# Side chains at the interface of a minibinder and an HTH cro/C1-type protein

The starting design was a helical minibinder of 76 residues that lay with its second and third helices against the target, an HTH cro/C1-type domain-containing protein from Bacillota. All structures and outcomes described here were computed from models of the interface, and none was measured.

Target sequence: MDKEKAIKLVSSKIKLIRVENGYSQDRMADIIGISKKTLVQIEKGRDYASWGVVVATCAMFRESEIMQSIFGDDPLEVLRTIAHERIDSPKEKTMGGKIWWADVHKEGLFRLQQNLISKHYRILDDDGYRWFSSFDKEEALTRLFELSSS

Starting design: MSYEEMYAKLMKLYEGYKDHLSKEDLEEVERTIRALEAVIKEGSTDPEVYKLVRRKYIMASIALKRVKKKVEAENS

Computed backbone of the complex, before any changes:
Amino acid sequence: MDKEKAIKLVSSKIKLIRVENGYSQDRMADIIGISKKTLVQIEKGRDYASWGVVVATCAMFRESEIMQSIFGDDPLEVLRTIAHERIDSPKEKTMGGKIWWADVHKEGLFRLQQNLISKHYRILDDDGYRWFSSFDKEEALTRLFELSSS
Amino acid sequence: MSYEEMYAKLMKLYEGYKDHLSKEDLEEVERTIRALEAVIKEGSTDPEVYKLVRRKYIMASIALKRVKKKVEAENS
């Protein structure tokens, strides 16, 4: 998944996210930092949300069932991975259960998983902390062996 | 079933039994009421919106009906 696809998916669902929460167009526009007129055009399919609006919507509605249908259990992780092309950082606490993830490979104290919705990859340690994320399988496999050999 | 019918039925249950809901169930029922109010005011004809709102209505109704049965059993 890339920025263009994320923009199209969120734009197509923004009305459902709003209705899911019971917000008027005025209230939703205020929450995500755009004019009502802009929101109406997005909901009608006449305009796409900007990347900034996609990020704001995801941040404000991260637990929305509609948002999770687009990105899986951790929508902000997906957007961060898209924007940075990968995340390679020490230990971060993860969310969600194993039903969202397929195991790909285990090496030493680390396992590589693929998200069943977003299709991105993550590396967890045995305690369930994330060490890496990327959409690139080969990059994630290379990192898995690096982490496991330390 | 129209949004107006859903709203009328849900409001009747809500006004009778809202005080017996858990905090989590109350929040979800009230969110559903606001969703119905929004789609009625907007005059929505979007079938995906209808599917979402109908699902929310069914779940909210189930939560309230469970509490109604429990309260009625305690008062018998």
């Amino acid at each position: 998944m890339d920025k263009e696809k994320a923009i199209k998916l969120v734009s197509s669902k923004i009305k459902l996210i709003r209705v899911e929460n019971g917000y008027s167009q005025d209230r939703m526009a205020d929450i995500i930092g755009i004019s009502k007129k802009t929101l109406v055009q997005i909901e009608k399919g006449r305009d796409y949300a900007s990347w900034g609006v996609v990020v704001a919507t995801c941040a404000m509605f991260r637990e929305s069932e509609i948002m999770q249908s687009i990105f899986g259990d951790d929508p902000l992780e997906v957007l961060r991975t898209i924007a940075h092309e990968r995340i390679d950082s020490p230990k971060e606490k993860t969310m969600g259960g194993k039903i969202w993830w397929a195991d790909v490979h285990k090496e030493g104290l680390f396992r590589l998983q693929q998200n069943l919705i977003s299709k991105h990859y993550r590396i967890l340690d045995d305690d369930g902390y994330r060490w890496f994320s990327s959409f690139d399988k080969e990059e994630a496999l290379t990192r898995l062996f690096e982490l496991s050999s330390s | 079933m129209s949004y107006e019918e859903m709203y009328a039925k849900l409001m009747k249950l809500y006004e009778g039994y809202k005080d017996h809901l858990s905090k989590e169930d109350l929040e979800e029922v009230e969110r559903t009421i606001r969703a119905l109010e929004a789609v009625i005011k907007e005059g929505s004809t979007d079938p995906e919106v209808y599917k979402l709102v109908r699902r929310k209505y069914i779940m909210a109704s189930i939560a309230l009906k469970r509490v109604k049965k429990k309260v009625e059993a305690e008062n018998s």

At the centre of the interface, the binder's Ala35, Val39, Val49 and Leu52 gathered around the target's Val19, with Leu52 also reaching Leu16 and Glu20. Salt bridges bordered this nonpolar patch: binder Glu42, Asp46, Glu48 and Arg55 paired with target Arg18, Lys15, Lys13 and Glu65, respectively. The binder's Arg31, Arg34 and Lys56 rested against the target's Asn21, Gly22 and Glu20, in that order.

Each trial made a mutation in the best design so far, called the parent, and was judged against it.

## Trial 1: S61M

Ser61, on the binder's third helix, had no consistent contact with the target and was changed to methionine. Predicted affinity was essentially unchanged, and the parent was kept. The longer side chain found no lasting partner either, which probably explains the indifference.

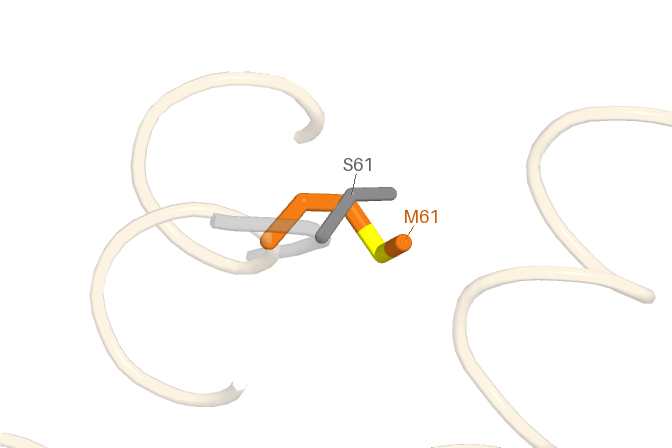
S61M, with no target residue near enough to draw; close-ups show the old side chain in gray, the new one in orange and any target residues in blue. Throughout, dashed lines are the polar contacts of just the one model drawn; the description keeps to bonds found in a majority of the models.

## Trial 2: R34K

On the binder's second helix, Arg34 lay against target Gly22 and was replaced by lysine. This left predicted affinity about where it had been, so arginine stayed. Lysine preserved both the positive charge and the contact with Gly22, suggesting that arginine's guanidinium group had no special role.

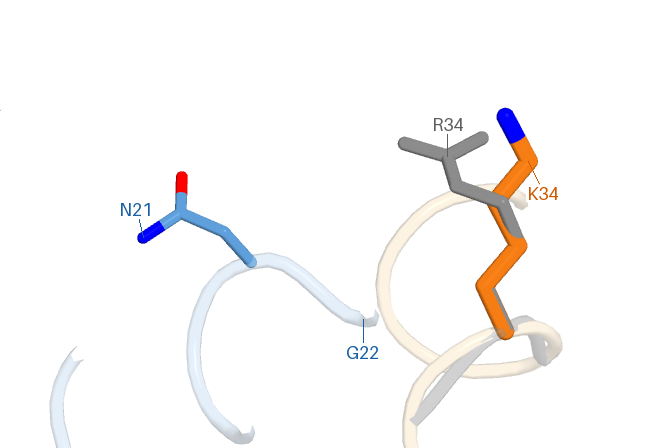
R34K beside the target's Asn21 and Gly22.

## Trial 3: A38N

Ala38, also on the binder's second helix, only grazed target Tyr23. With asparagine in its place, predicted affinity was much higher, and the variant became the parent.

Asn38 hydrogen-bonded to the backbone of Gly22 and Tyr23 in a target loop. Loops often leave backbone polar groups available, whereas helices satisfy most of theirs internally. Alanine's methyl group cannot engage such groups, so the gain probably came from placing an amide at a suitable distance from them.

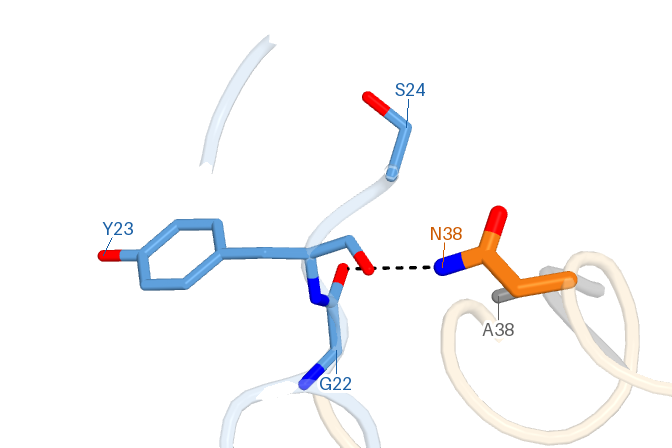
A38N with the target's Gly22, Tyr23 and Ser24.

## Trial 4: M59R

Arginine replaced Met59, a residue of the binder's third helix with no stable target contact. Predicted affinity was higher, and M59R was carried forward alongside A38N.

Arg59 formed a salt bridge with target Glu65. A long, positively charged side chain apparently turned an idle position into a useful one. Binder Arg55 had paired with Glu65 at the start but no longer did so in this design, so the glutamate had in effect changed partners.

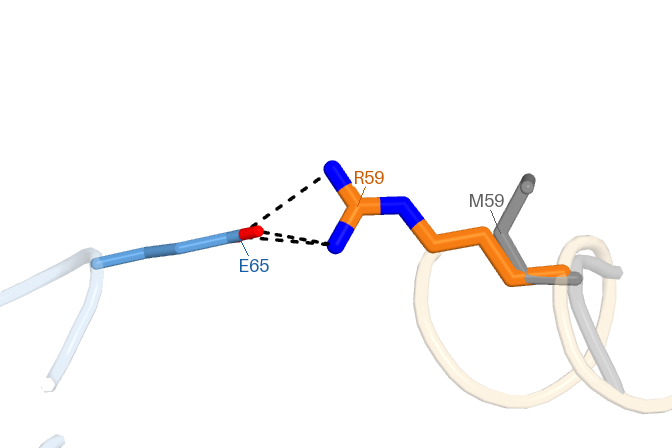
M59R and the target's Glu65.

## Trial 5: L52Y

Leu52, on the binder's third helix, nestled against target Leu16, Val19 and Glu20. Changing it to tyrosine gave much lower predicted affinity, and the mutation was dropped. The variant could not be placed reliably on the target, so its contacts were unknown. A large ring with a polar tip may have been hard to accommodate in the space leucine had filled.

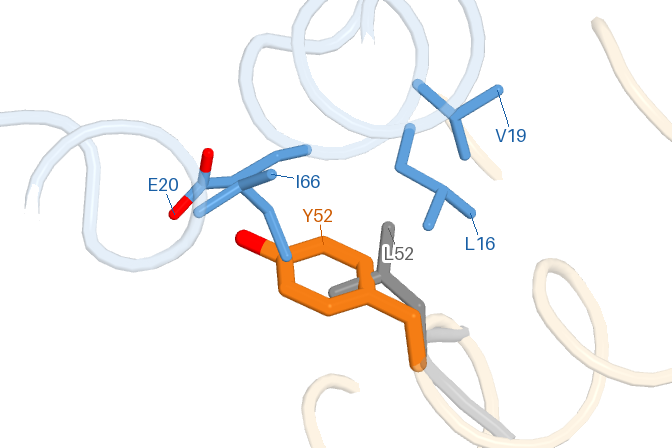
L52Y, overlaid on the parent's pose, with target Leu16, Val19, Glu20 and Ile66.

## Trial 6: A73E

Near the end of the binder's third helix, Ala73 made no persistent contact with the target and was mutated to glutamate. There was no appreciable change in predicted affinity, and the parent stood. Glu73 likewise engaged nothing on the target, and its charge was presumably too distant to matter.

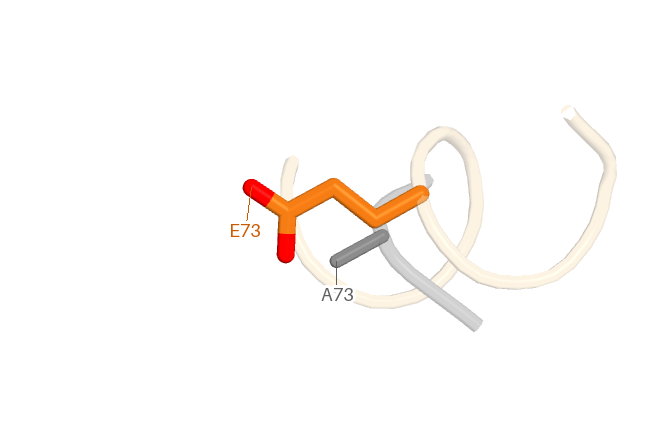
A73E, with no target residue within drawing distance.

## Trial 7: R54K

Lysine was substituted for Arg54, another position on the binder's third helix without a regular target partner. Predicted affinity stayed about level, and the mutation was not adopted. Lys54 also remained out of contact. Exchanging one positive side chain for another here probably altered little that the target could sense.

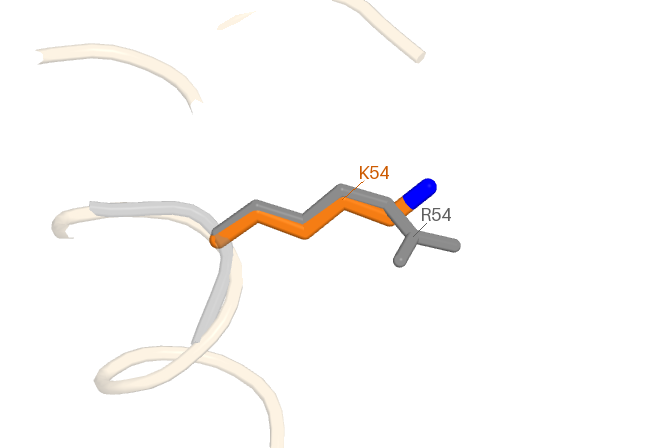
R54K, with no target residue close enough to appear.

## Trial 8: K56R

In the parent, Lys56 of the binder's third helix leaned on target Glu20 and hydrogen-bonded to its backbone. When arginine took its place, predicted affinity was lower, so lysine was retained.

Arg56 still touched Glu20 and formed salt bridges with both Glu20 and Glu65 of the target, but the backbone hydrogen bond was gone. That bond may have been worth more than the new charge pairs, especially as Glu65 already had a partner in binder Arg59. Extra salt bridges in a model need not mean a better interface.

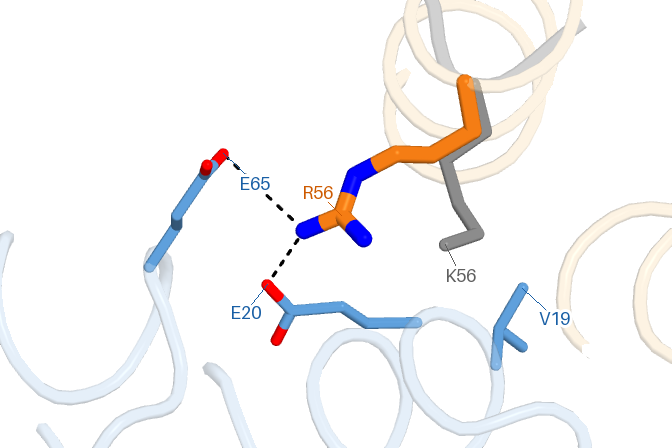
K56R near the target's Val19, Glu20 and Glu65.

## Trial 9: R31L

Arg31, on the binder's second helix, rested against target Asn21 and was changed to leucine. Predicted affinity fell sharply, and the parent was kept.

Leu31 still met Asn21, but binder Ala35 lost its contact with target Val19. A short, nonpolar side chain may have suited this polar edge poorly and changed how the helix sat against the central patch. The contacts only partly explain so large a loss.

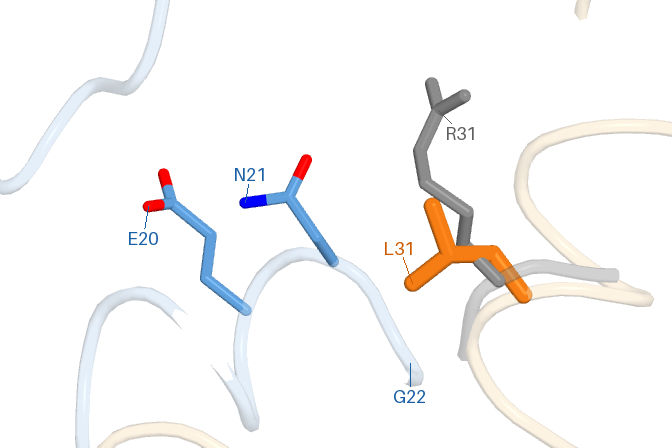
R31L with the target's Glu20, Asn21 and Gly22.

## Trial 10: L52F

Phenylalanine was tried at binder Leu52, the residue lying against target Leu16, Val19 and Glu20. The result was a much lower predicted affinity, and leucine stayed.

Phe52 kept those neighbours and also reached target Ile66. Touching more of the target evidently did not amount to fitting it better. Because phenylalanine lacks tyrosine's hydroxyl, the bulk or flat shape of the ring seems a likelier common problem than polarity.

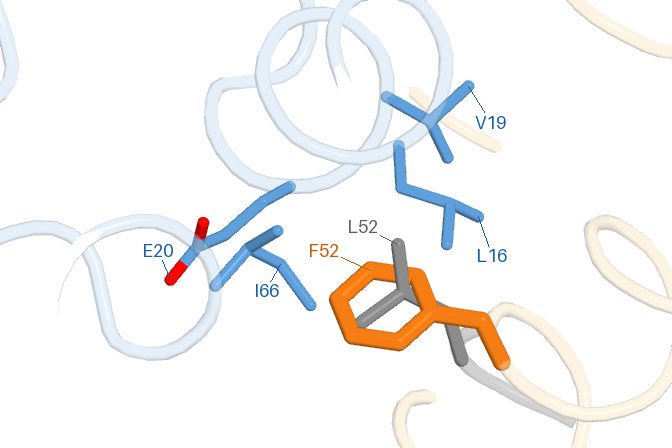
L52F among the target's Leu16, Val19, Glu20 and Ile66.

## Trial 11: R34N

Binder Arg34, adjoining target Gly22, was this time changed to asparagine. Variant and parent had similar predicted affinity, so the parent remained. Asn34 maintained the Gly22 contact despite being shorter and neutral. Together with R34K, this suggested that neither length nor positive charge mattered much here.

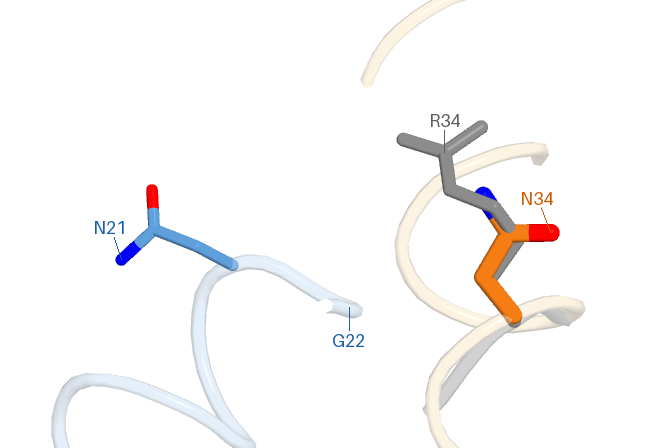
R34N next to the target's Asn21 and Gly22.

## Trial 12: L52I

Binder Leu52, in contact with target Leu16, Val19 and Glu20, was exchanged for its isomer isoleucine. Predicted affinity came out lower, and the mutation was set aside.

Ile52 touched target Leu16, Glu20 and Ile66 but no longer Val19, and binder Ala35 lost Val19 as well. Isoleucine has the same volume as leucine but branches closer to the backbone. Shape therefore appeared to matter even at constant size, although the penalty was smaller than with the aromatic rings.

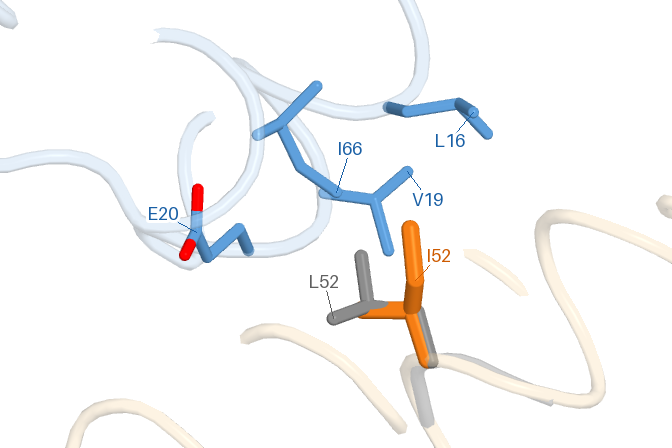
L52I with target Leu16, Val19, Glu20 and Ile66, the parent binder overlaid on the variant's pose.

## Trial 13: V49E

Val49, early in the binder's third helix, sat against target Lys15 and Val19. Glutamate at this position made predicted affinity far lower and was not kept.

Glu49 contacted target Lys15 and Leu16 and formed a salt bridge with the lysine. However, this position no longer met Val19, and binder Asp46 lost its own bridge to Lys15. The mutation seems to have merely traded one charge pair for another while giving up nonpolar contact at the centre.

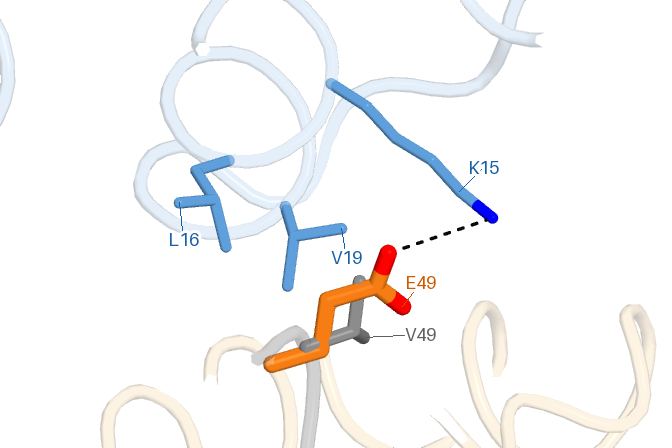
V49E with the target's Lys15, Leu16 and Val19.

## Trial 14: N38F

Binder Asn38, hydrogen-bonded to the backbone of target Gly22 and Tyr23, was replaced by phenylalanine. Predicted affinity was lower than the parent's, and asparagine was retained.

The ring lay along target Gly22, Tyr23 and Ser24 but could not reproduce the amide's hydrogen bonds. Elsewhere, binder Arg34 gained a hydrogen bond to the Gly22 backbone, while binder Asp46 lost its salt bridge with target Lys15. These shifts complicate the reading, but the results with both alanine and phenylalanine pointed to the value of a polar group at position 38.

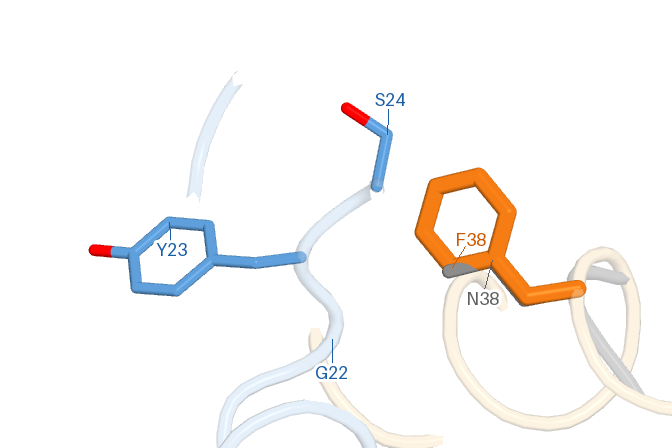
N38F with target Gly22, Tyr23 and Ser24, the parent binder overlaid on the variant's pose.

## Trial 15: V39E

On the binder's second helix, Val39 pressed against target Val19 and was mutated to glutamate. A large drop in predicted affinity followed, leaving the parent in place.

Glu39 only brushed Val19, and binder Ala35 lost its contact with that residue. A carboxylate is costly to strip of water, and a valine side chain offers no polar partner in return. As with V49E, charge probably disrupted the nonpolar cluster.

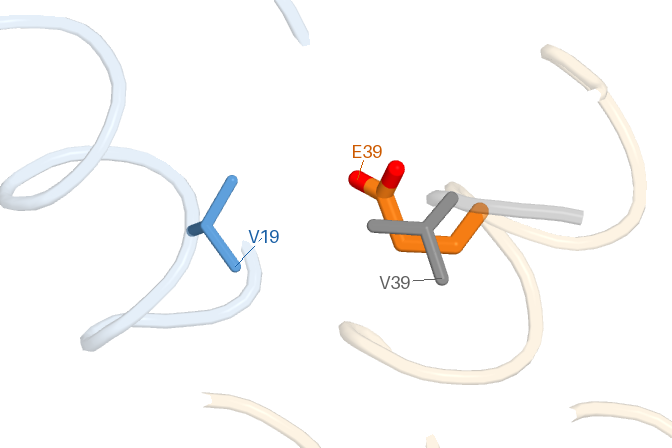
V39E and the target's Val19.

## Trial 16: E48I

Glu48, on the binder's third helix, formed a salt bridge with target Lys13 and lay against target Leu16. With isoleucine there, predicted affinity was much lower, and glutamate stayed.

Ile48 preserved the Leu16 contact but could not pair with Lys13. Since no other contact was lost, the missing salt bridge was the likeliest cause, and a more hydrophobic neighbour for Leu16 apparently could not compensate.

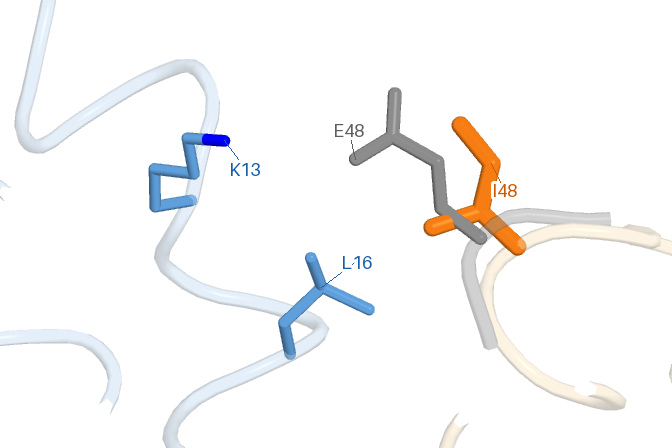
E48I beside the target's Lys13 and Leu16.

## Trial 17: D46V

Asp46, in the loop between the binder's second and third helices, paired with target Lys15. Its replacement by valine lowered predicted affinity, and the parent was kept. Val46 made only glancing contact with Lys15. Loss of the salt bridge probably accounts for the decline, though valine may also have suited the loop's conformation less well.

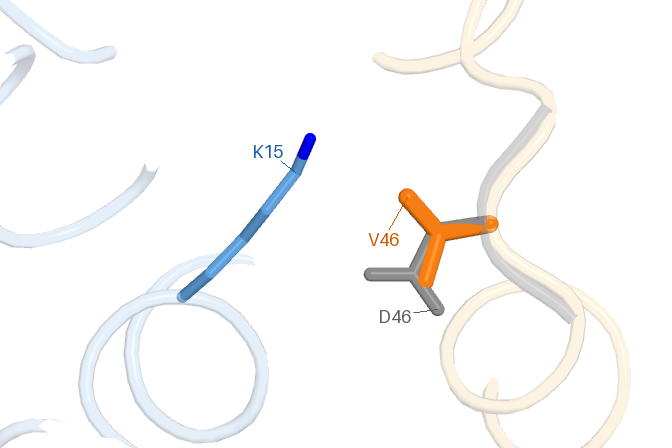
D46V and the target's Lys15.

## Trial 18: L52P

Proline was introduced at binder Leu52, in the helical stretch facing target Leu16, Val19 and Glu20. Predicted affinity was far lower, and the mutation was discarded. No dependable bound arrangement emerged from which to read contacts. Proline lacks the backbone amide hydrogen used in helical bonding, so it may have distorted the helix as well as removing leucine's contacts.

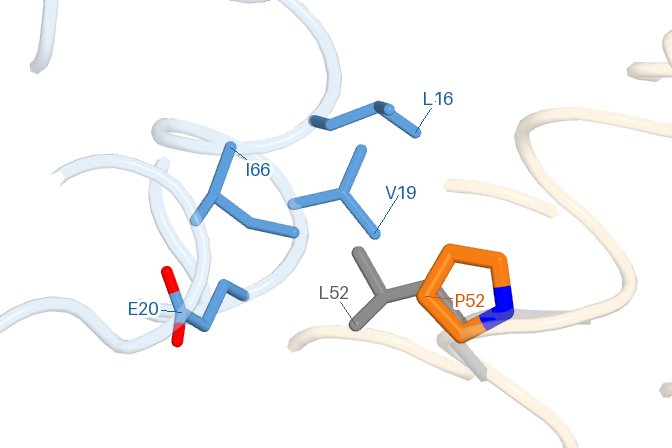
L52P, overlaid on the parent's pose, with target Leu16, Val19, Glu20 and Ile66.

## The final design: A38N+M59R

The best design was A38N+M59R. Its predicted affinity was much higher than that of the starting design, and its interface was modelled with confidence.

Final sequence: MSYEEMYAKLMKLYEGYKDHLSKEDLEEVERTIRALENVIKEGSTDPEVYKLVRRKYIRASIALKRVKKKVEAENS

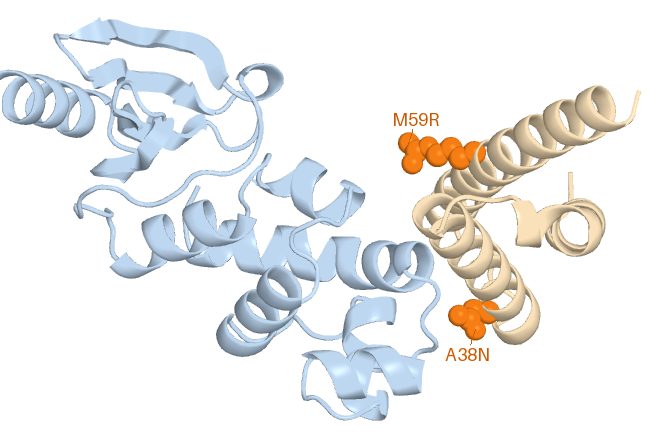
The whole final complex, with the target in pale blue, the binder in pale orange and the side chains changed by A38N+M59R as orange spheres.

## What this target wants from a binder

The predictions favored a compact nonpolar centre around the target's Val19 and Leu16, supplied by binder Ala35, Val39, Val49 and Leu52. Leucine was preferred to every alternative tried at position 52. Ala35 was never mutated, but its contact with Val19 disappeared in several poorer variants.

Around that centre, they favored well-placed polar groups. Binder Asn38 offered an amide to the backbone of target Gly22 and Tyr23, and binder Lys56 bonded to the backbone of target Glu20. The binder's acidic Asp46 and Glu48 matched target Lys15 and Lys13, while its Arg59 matched target Glu65. Binder Glu42 paired with target Arg18, though its contribution went untested. Within the binder, arginine was strongly preferred to leucine at position 31, whereas positions 34, 54, 61 and 73 tolerated the substitutions tried.

The predictions argued against aromatic rings, isoleucine or proline at binder position 52, negative charge at 39 or 49, and nonpolar replacements at 31, 38, 46 or 48. They also disfavored new salt bridges that came at the cost of an existing backbone hydrogen bond or a central nonpolar contact.